# Designing an antibody Fv against a Thiothrix Sel1 repeat protein

The target is a Sel1 repeat family protein from Thiothrix, possibly just one domain of it.

Target sequence: MSKFPLLAFLVVFSVSANESPPTSPVPTPTNEIILDLQSEDPYVQNNLGWKYESGNGVPRNDSEAVKWFRKSAEQGNPYGQFNLGWMYENGRGIPHDLTQARQWYQRAATQGLGYAQEAMLRLGQQ

Starting Fv, numbered sequentially along each chain: VH: EVQLVESGGGLVQPGGSLRLSCAASGLTSPRSYMSWVRQAPGKGLEWVSVFFSSGSTYNADSVKGRFTISRDNSKNTLYLQMNSLRAEDTAVYYCARFHFYGDSQVWGQGTTVTVSS VL: DIQMTQSPSSLSASVGDRVTITCRASQSVIFELNWYQQKPGKAPKLLIYAASILASGVPSRFSGSGSGTDFTLTISSLQPEDFAIYYCQEEGNLPSVFTFGPGTKVDIK

Co-folded model of the target and the binder:
């Protein structure tokens, strides 16, 4: 059973809102983020990757986004595979790597995901 | 906060043309696609056209050859050019933005197109 | 192309009732099967994605289940704000075409 480290809780975020006096900054992840972090569902993991990339409910963090997209992608989720490929293509949260980008896009494209098929065409024209 | 606002609907005669606009406010998502979805009076939802961020577009068979989706990136605006309009094109037209992660969707309020003599 | 059907086409229910709506696809759904709620004069609102995952901010009385060709939306205890039309929707192959079911109207009894 895994919990957030107490230190990360104090440094990162708080679910609880404002406290009465004296008020301290108590940033916590939303309840939805806390539940998402414990999920093994590849669609939830992909959505969590986007939340980190966009800073939705957590501070923006491209390296964390890549981690969650990868968990999703390795479970075969075509959206996670596409998103991981995009992060490699653009060097966001992970060093730029077109070979990895094409490999992840291809896996998603083989499953019929239209955006991945379009990405393969774009990269083939380069 | 991202908002989508459709405009350009109205009354038009069969065989006529109309251009719908969808203005996006807020930041553009790097991996999203935008679509037009319509709903005829008292009927269900029907997908019409899609614009991928790559620039590729696709139309439903019911509108293929008559409708053209396009985007002006400088104005952050999506368009639907509708030609050779028919009575069955009468509907509320929604602009929507979708992402590759389940629950991040934005829908406009819709604009009404009435094709009538 | 995938064709979607929904059953029933309409139903009447009371506040507090358990409501079940089914969706059938003519072929196995490969990507996402989603559920939407639509109230008069409003755009659709996403309730469930990937057949069973609750969208952000949606009350826990909504749940989805199913796989392949058969899917179900359940409202465990109907509330006054739940009287609406419900649509299932699948994402197709290239070019990522959306196909909506015909809808199920949930009316107050």
């Amino acid at each position: 059973m895994s919990k957030f480290p107490l230190l990360a809780f104090l440094v990162v975020f708080s679910v609880s809102a404002n406290e009465s006096p004296p008020t301290s900054p108590v940033p916590t992840p939303t309840n939805e983020i806390i539940l998402d972090l414990q999920s093994e569902d590849p669609y939830v993991q992909n959505n969590l990757g986007w939340k980190y990339e966009s800073g939705n409910g957590v501070p923006r963090n491209d390296s964390e986004a890549v981690k969650w997209f990868r968990k999703s992608a390795e479970q075969g989720n075509p959206y996670g595979q596409f998103n991981l490929g995009w992060m490699y293509e653009n060097g966001r949260g992970i060093p730029h790597d077109l070979t990895q980008a094409r490999q992840w896009y291809q896996r998603a494209a083989t499953q019929g995901l239209g955006y991945a098929q379009e990405a393969m065409l774009r990269l083939g024209q380069q | 906060e991202v908002q989508l606002v459709e405009s350009g609907g109205g009354l038009v005669q069969p065989g006529g043309s109309l251009r719908l606009s969808c203005a996006a406010s807020g930041l553009t998502s790097p991996r999203s696609y935008m679509s037009w979805v319509r709903q005829a009076p008292g009927k269900g939802l029907e997908w019409v056209s899609v614009f991928f961020s790559s620039g590729s577009t696709y139309n439903a068979d019911s509108v293929k050859g008559r409708f053209t989706i396009s985007r002006d990136n400088s104005k952050n605006t999506l368009y639907l050019q509708m030609n050779s309009l028919r009575a069955e094109d009468t509907a509320v037209y929604y602009c929507a933005r979708f992402h590759f992660y389940g629950d991040s969707q934005v829908w406009g309020q819709g604009t009404t197109v009435t094709v009538s003599s | 192309d995938i064709q979607m059907t929904q059953s029933p086409s309409s139903l009447s229910a009371s506040v507090g009732d358990r409501v079940t709506i089914t969706c059938r696809a003519s072929q196995s759904v490969i990507f996402e099967l989603n559920w939407y709620q639509q109230k008069p004069g409003k755009a659709p609102k996403l309730l469930i994605y990937a057949a069973s995952i609750l969208a952000s901010g949606v009350p826990s009385r909504f749940s989805g289940s199913g796989s392949g060709t058969d899917f179900t939306l359940t409202i465990s205890s109907l509330q006054p704000e739940d009287f609406a039309i419900y649509y299932c929707q699948e994402e197709g192959n290239l070019p990522s075409v959306f196909t909506f079911g015909p809808g199920t109207k949930v009316d107050i009894k």

All structures and outcomes here come from prediction, not from measurement.

## Round 1: H:F52Y + H:H99D + L:I53R

After these substitutions, the predicted affinity is higher. H: and L: mark the binder's heavy and light chains; unprefixed residues are the target's.

In CDR-L2, L:Ile53 lay against Tyr43 and Val44. Arginine keeps Tyr43 and adds a salt bridge to Asp41. In CDR-H2, H:Tyr52 extends phenylalanine's packing on Tyr115 to Glu118, while in CDR-H3, H:Asp99 gives up histidine's contact with Trp50. We cannot apportion the credit, and all three carry forward.

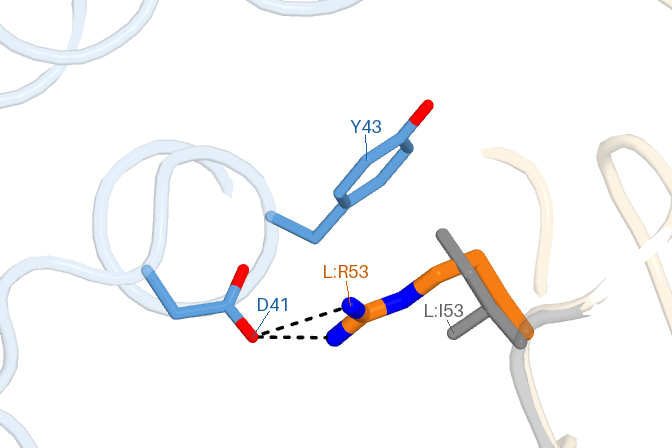
L:I53R beside Asp41 and Tyr43, with the old binder overlaid on the new pose, the old side chain gray, the new one orange and target residues blue. Dashes in these pictures mark polar contacts in a single prediction; only those that persist from model to model count as bonds in the text.

## Round 2: L:R53D

According to the prediction, L:R53D makes the binder far worse at holding the target. The salt bridge disappears, and the short aspartate only grazes Tyr43. Its negative charge probably also sits badly near Asp41. Arginine stays.

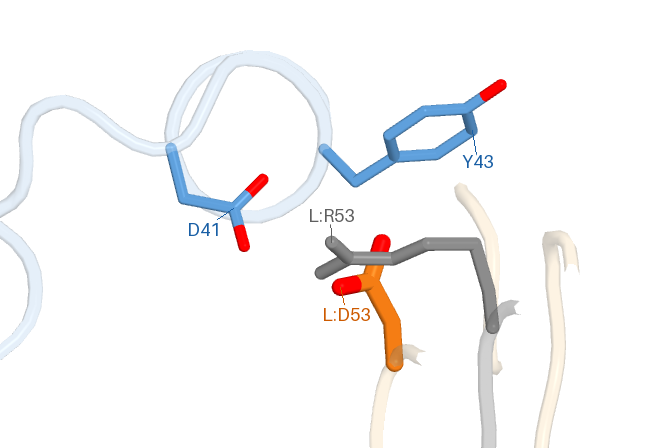
L:R53D with Asp41 and Tyr43.

## Round 3: L:L94I

Per the model, L:L94I probably leaves recognition intact. This CDR-L3 leucine rests on Gln117 and Glu118, with a backbone hydrogen bond to Gln117. Isoleucine keeps only Glu118, suggesting that the Gln117 contacts here are dispensable. With no gain, leucine remains.

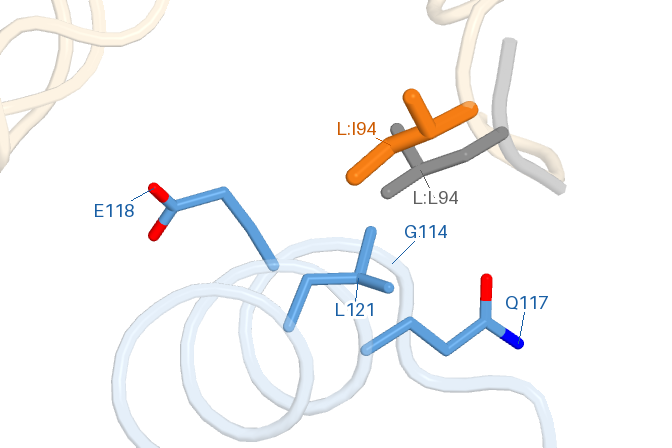
L:L94I with Gly114, Gln117, Glu118 and Leu121.

## Round 4: H:Y52L + L:F31Y + L:G92R

Checked in silico, this combination looks like a downgrade. H:Leu52 still meets Tyr115 but loses Glu118. In CDR-L1, L:Phe31 covered Pro78, Tyr79 and Leu113, and tyrosine trades Pro78 for Gly112. In CDR-L3, where glycine skimmed residues 112–114 and Gln117, L:Arg92 finds no stable partner. Any of the three could be responsible, and none is kept.

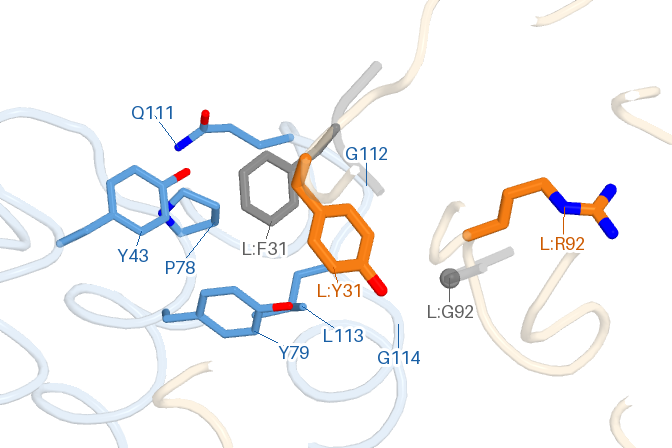
L:F31Y + L:G92R near Pro78, Tyr79, Gly112 and Leu113.

## Round 5: H:D99N + L:F31Q + L:E32D

This variant is predicted to bind worse, so it is dropped. L:Gln31 keeps Pro78 and hydrogen-bonds to Gln111, but abandons Tyr79 and Leu113. The shorter L:Asp32 preserves glutamate's hydrogen bond to Tyr79 without its packing. H:Asn99 merely brushes Tyr115, where aspartate had no steady partner. Lost nonpolar contact around Tyr79 is a plausible cause, though the substitutions are not separated.

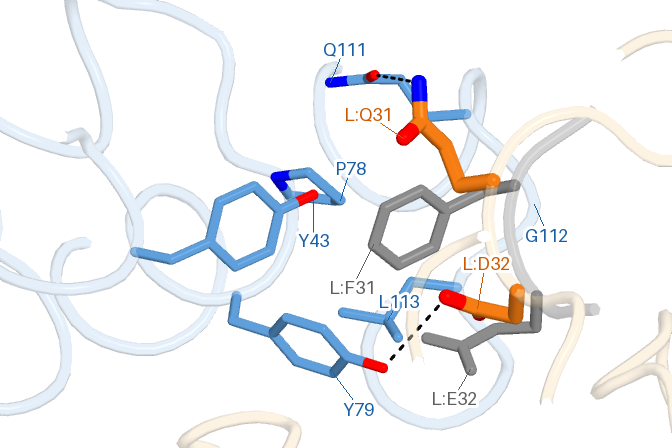
L:F31Q + L:E32D near Pro78, Tyr79, Gln111 and Leu113.

## Round 6: H:Y101N

After H:Y101N, the computed affinity is higher than for the best design so far. The CDR-H3 tyrosine simply leaned on Trp50. Asparagine keeps that contact and hydrogen-bonds to Asn46 and Asn83. A compact amide, able to both donate and accept, seems to suit this polar patch better than a large ring. Elsewhere, backbone-mediated hydrogen bonds form between H:Arg31 and Tyr115 and between L:Glu32 and Gly114. H:Asn101 carries forward.

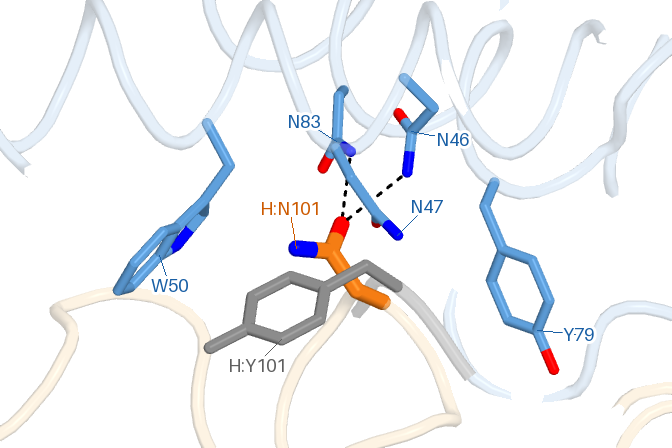
H:Y101N among Asn46, Asn47, Trp50, Tyr79 and Asn83.

## Round 7: H:D99E

According to the prediction, H:D99E makes the binder no better or worse at holding the target. Aspartate has no steady contact here, and the longer glutamate only just reaches Tyr115. H:Asn101 gains a hydrogen bond to Asn47, while others to Tyr115 and Gln117 lapse. Aspartate is retained.

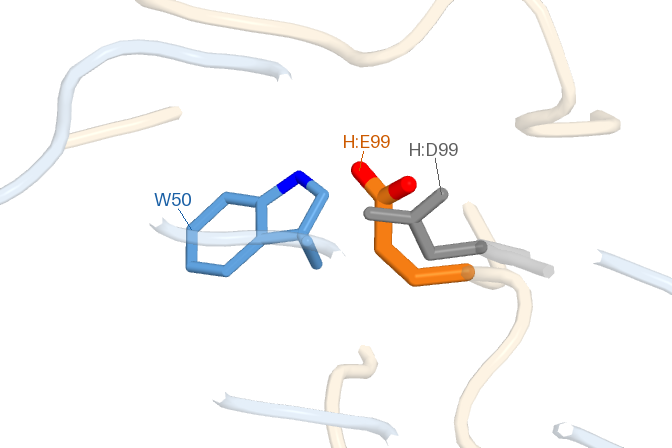
H:D99E beside Trp50.

## Round 8: H:F100Y

Per the model, H:F100Y probably enhances recognition. Both CDR-H3 rings nestle among Trp50, Phe82 and Tyr115, and packing on Asn83 gives way to a backbone hydrogen bond. L:Glu32 also bonds to Tyr79, though H:Pro30 and H:Arg31 lose some aromatic contacts. The added hydroxyl has no evident partner, so the contacts do not fully explain the gain. This becomes the best design so far.

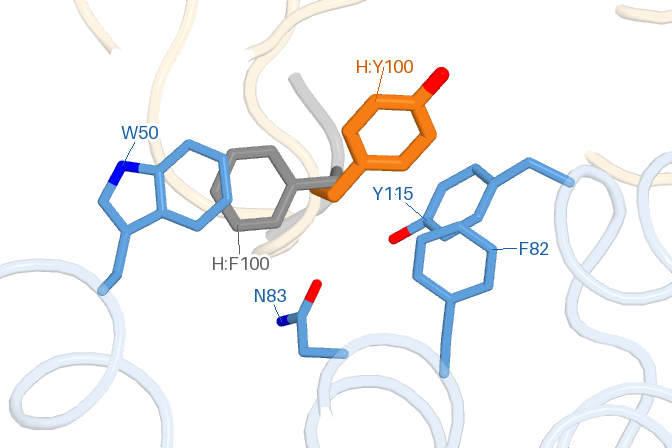
H:F100Y among Trp50, Phe82, Asn83 and Tyr115.

## Round 9: L:E32I

Checked in silico, L:E32I looks like a wash. Glutamate packed against Tyr79 and hydrogen-bonded to it. Isoleucine settles on Gly112 and Leu113 instead, and neighboring L:Phe31 loses Pro78, Tyr79 and Leu113. Apparently one set of contacts can stand in for the other. Glutamate stays.

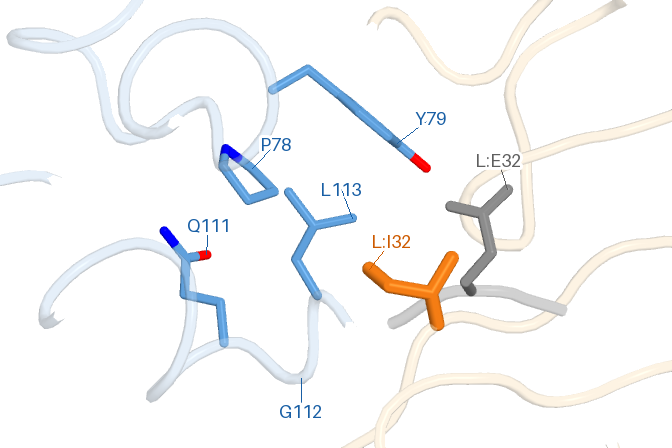
L:E32I near Pro78, Tyr79, Gly112 and Leu113.

## Round 10: H:P30N

The H:P30N variant brings no predicted gain or loss. The CDR-H1 proline sits against Glu53 and Ser54, whereas asparagine packs on Trp50 and hydrogen-bonds to Ser54. Either arrangement seems acceptable, and proline is left in place.

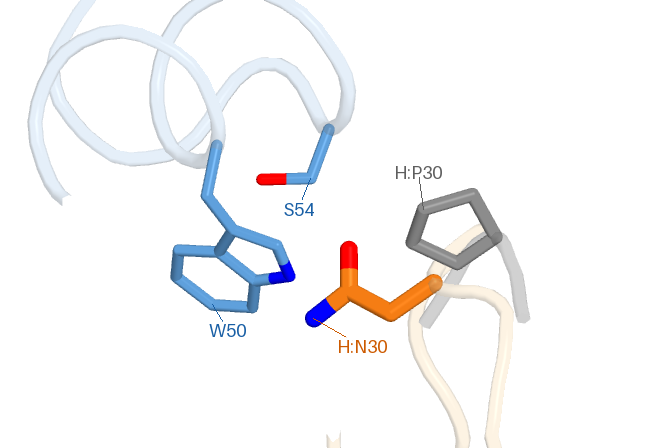
H:P30N with Trp50 and Ser54, the old binder overlaid on the new pose.

## Round 11: H:D99Y + H:N101Y + L:R53F

After these substitutions, the predicted affinity is far lower, and the pose shifts. H:Asp99 by now rests on Trp50, but tyrosine there makes no lasting contact. H:Tyr101 packs on and hydrogen-bonds to Trp50, where asparagine had only light contacts in the best design so far. L:Phe53 keeps Tyr43 but cannot form the Asp41 salt bridge, and H:Tyr100 loses its backbone bond to Asn83.

Rounds 2 and 6 cast suspicion on the changes at L:53 and H:101, although neither is isolated here. All three are discarded.

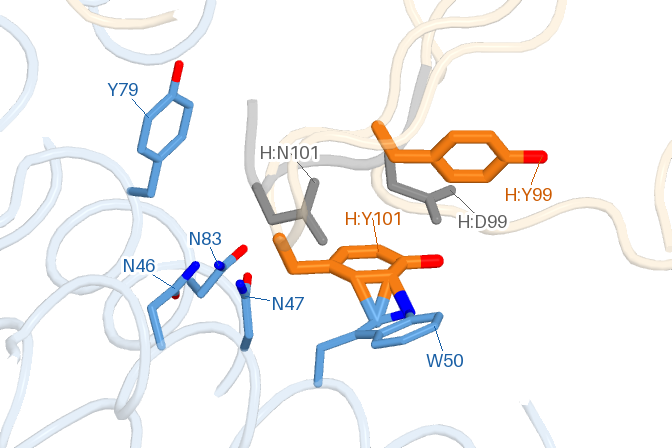
H:N101Y + H:D99Y near Asn46, Asn47, Trp50 and Asn83.

## Round 12: H:R31H + H:S54V + H:Y100Q

According to the prediction, this set makes the binder much worse at holding the target. In CDR-H1, H:His31 retains Asn83 and Trp86 but loses arginine's salt bridge to Glu53 and its packing on Trp50. In CDR-H2, H:Val54 forfeits serine's hydrogen bond to Glu118 and scarcely meets Arg122. H:Gln100 keeps Phe82 and Tyr115 and adds Tyr79 and a backbone bond to Asn46, but leaves Trp50.

The new contacts evidently fail to compensate, though we cannot say which loss matters most. The set is not kept.

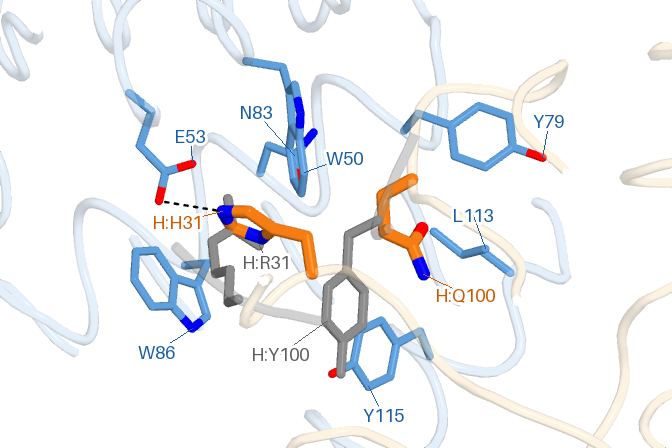
H:Y100Q + H:R31H near Trp50, Glu53, Asn83, Trp86 and Tyr115.

## Round 13: L:G92Y

Per the model, L:G92Y probably impairs recognition severely. Glycine's backbone hydrogen bond to Gln117 is replaced by tyrosine packing on Gly112, and L:Phe31 comes off Pro78, Tyr79 and Leu113. Round 9 tolerated those same L:Phe31 losses, so they are unlikely to be the whole story. There may simply be too little room for a large side chain, which would also fit arginine in round 4. Glycine remains.

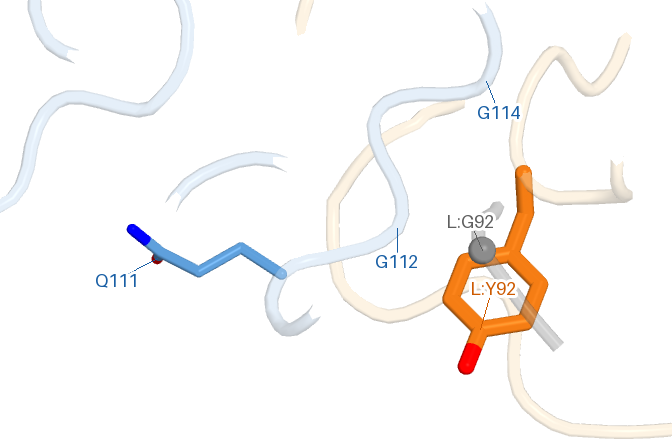
L:G92Y with Gln111, Gly112 and Gly114.

## Round 14: H:Y52H

Checked in silico, H:Y52H looks like a major downgrade. Histidine keeps Glu118 and even hydrogen-bonds to it, but loses tyrosine's packing on Tyr115. H:Ser56 also stops packing on Glu118. The smaller, more polar ring seems unable to span both target residues, so tyrosine stays.

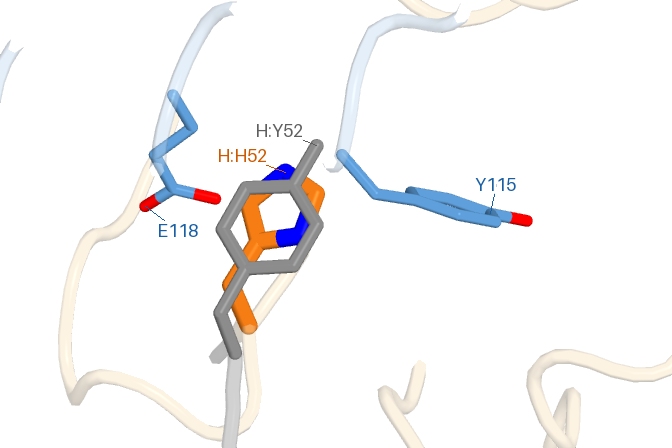
H:Y52H with Tyr115 and Glu118.

## The final design

The best design is that of round 8, carrying H:F52Y + H:H99D + H:F100Y + H:Y101N + L:I53R. It is predicted to bind far better than the starting Fv, with a confidently modelled interface.

Final sequence: VH: EVQLVESGGGLVQPGGSLRLSCAASGLTSPRSYMSWVRQAPGKGLEWVSVFYSSGSTYNADSVKGRFTISRDNSKNTLYLQMNSLRAEDTAVYYCARFDYNGDSQVWGQGTTVTVSS VL: DIQMTQSPSSLSASVGDRVTITCRASQSVIFELNWYQQKPGKAPKLLIYAASRLASGVPSRFSGSGSGTDFTLTISSLQPEDFAIYYCQEEGNLPSVFTFGPGTKVDIK

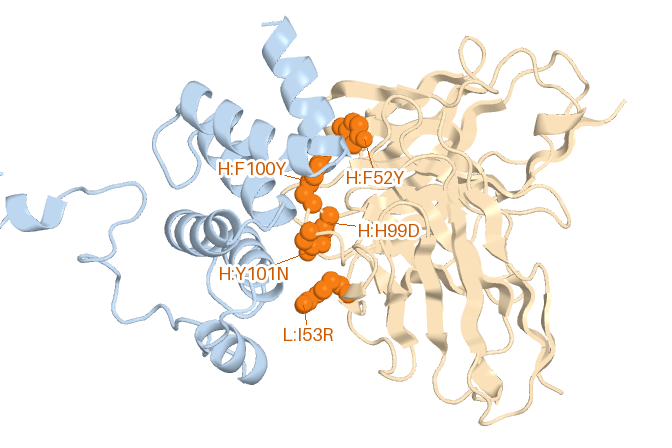
The final complex, with the target pale blue, the binder pale orange and side chains that differ from the start as orange spheres.

## What this target wants

The predictions favor tyrosine at H:100, among Trp50, Phe82 and Tyr115, and at H:52, spanning Tyr115 and Glu118. Beside the target's asparagines, they prefer a small amide to a tyrosine at H:101. At L:53 they favor arginine, which reaches Asp41 while lying on Tyr43, and at L:92 they favor glycine.

H:Arg31 against Glu53, H:Ser54 against Glu118 and L:Phe31 over Pro78, Tyr79 and Leu113 also look worth keeping, though they were only replaced in combinations. H:30, H:99, L:32 and L:94 each tolerate an alternative without predicted gain.

The models argue against an acid facing Asp41, bulk at L:92 and a smaller ring at H:52, even one that offers an extra hydrogen bond.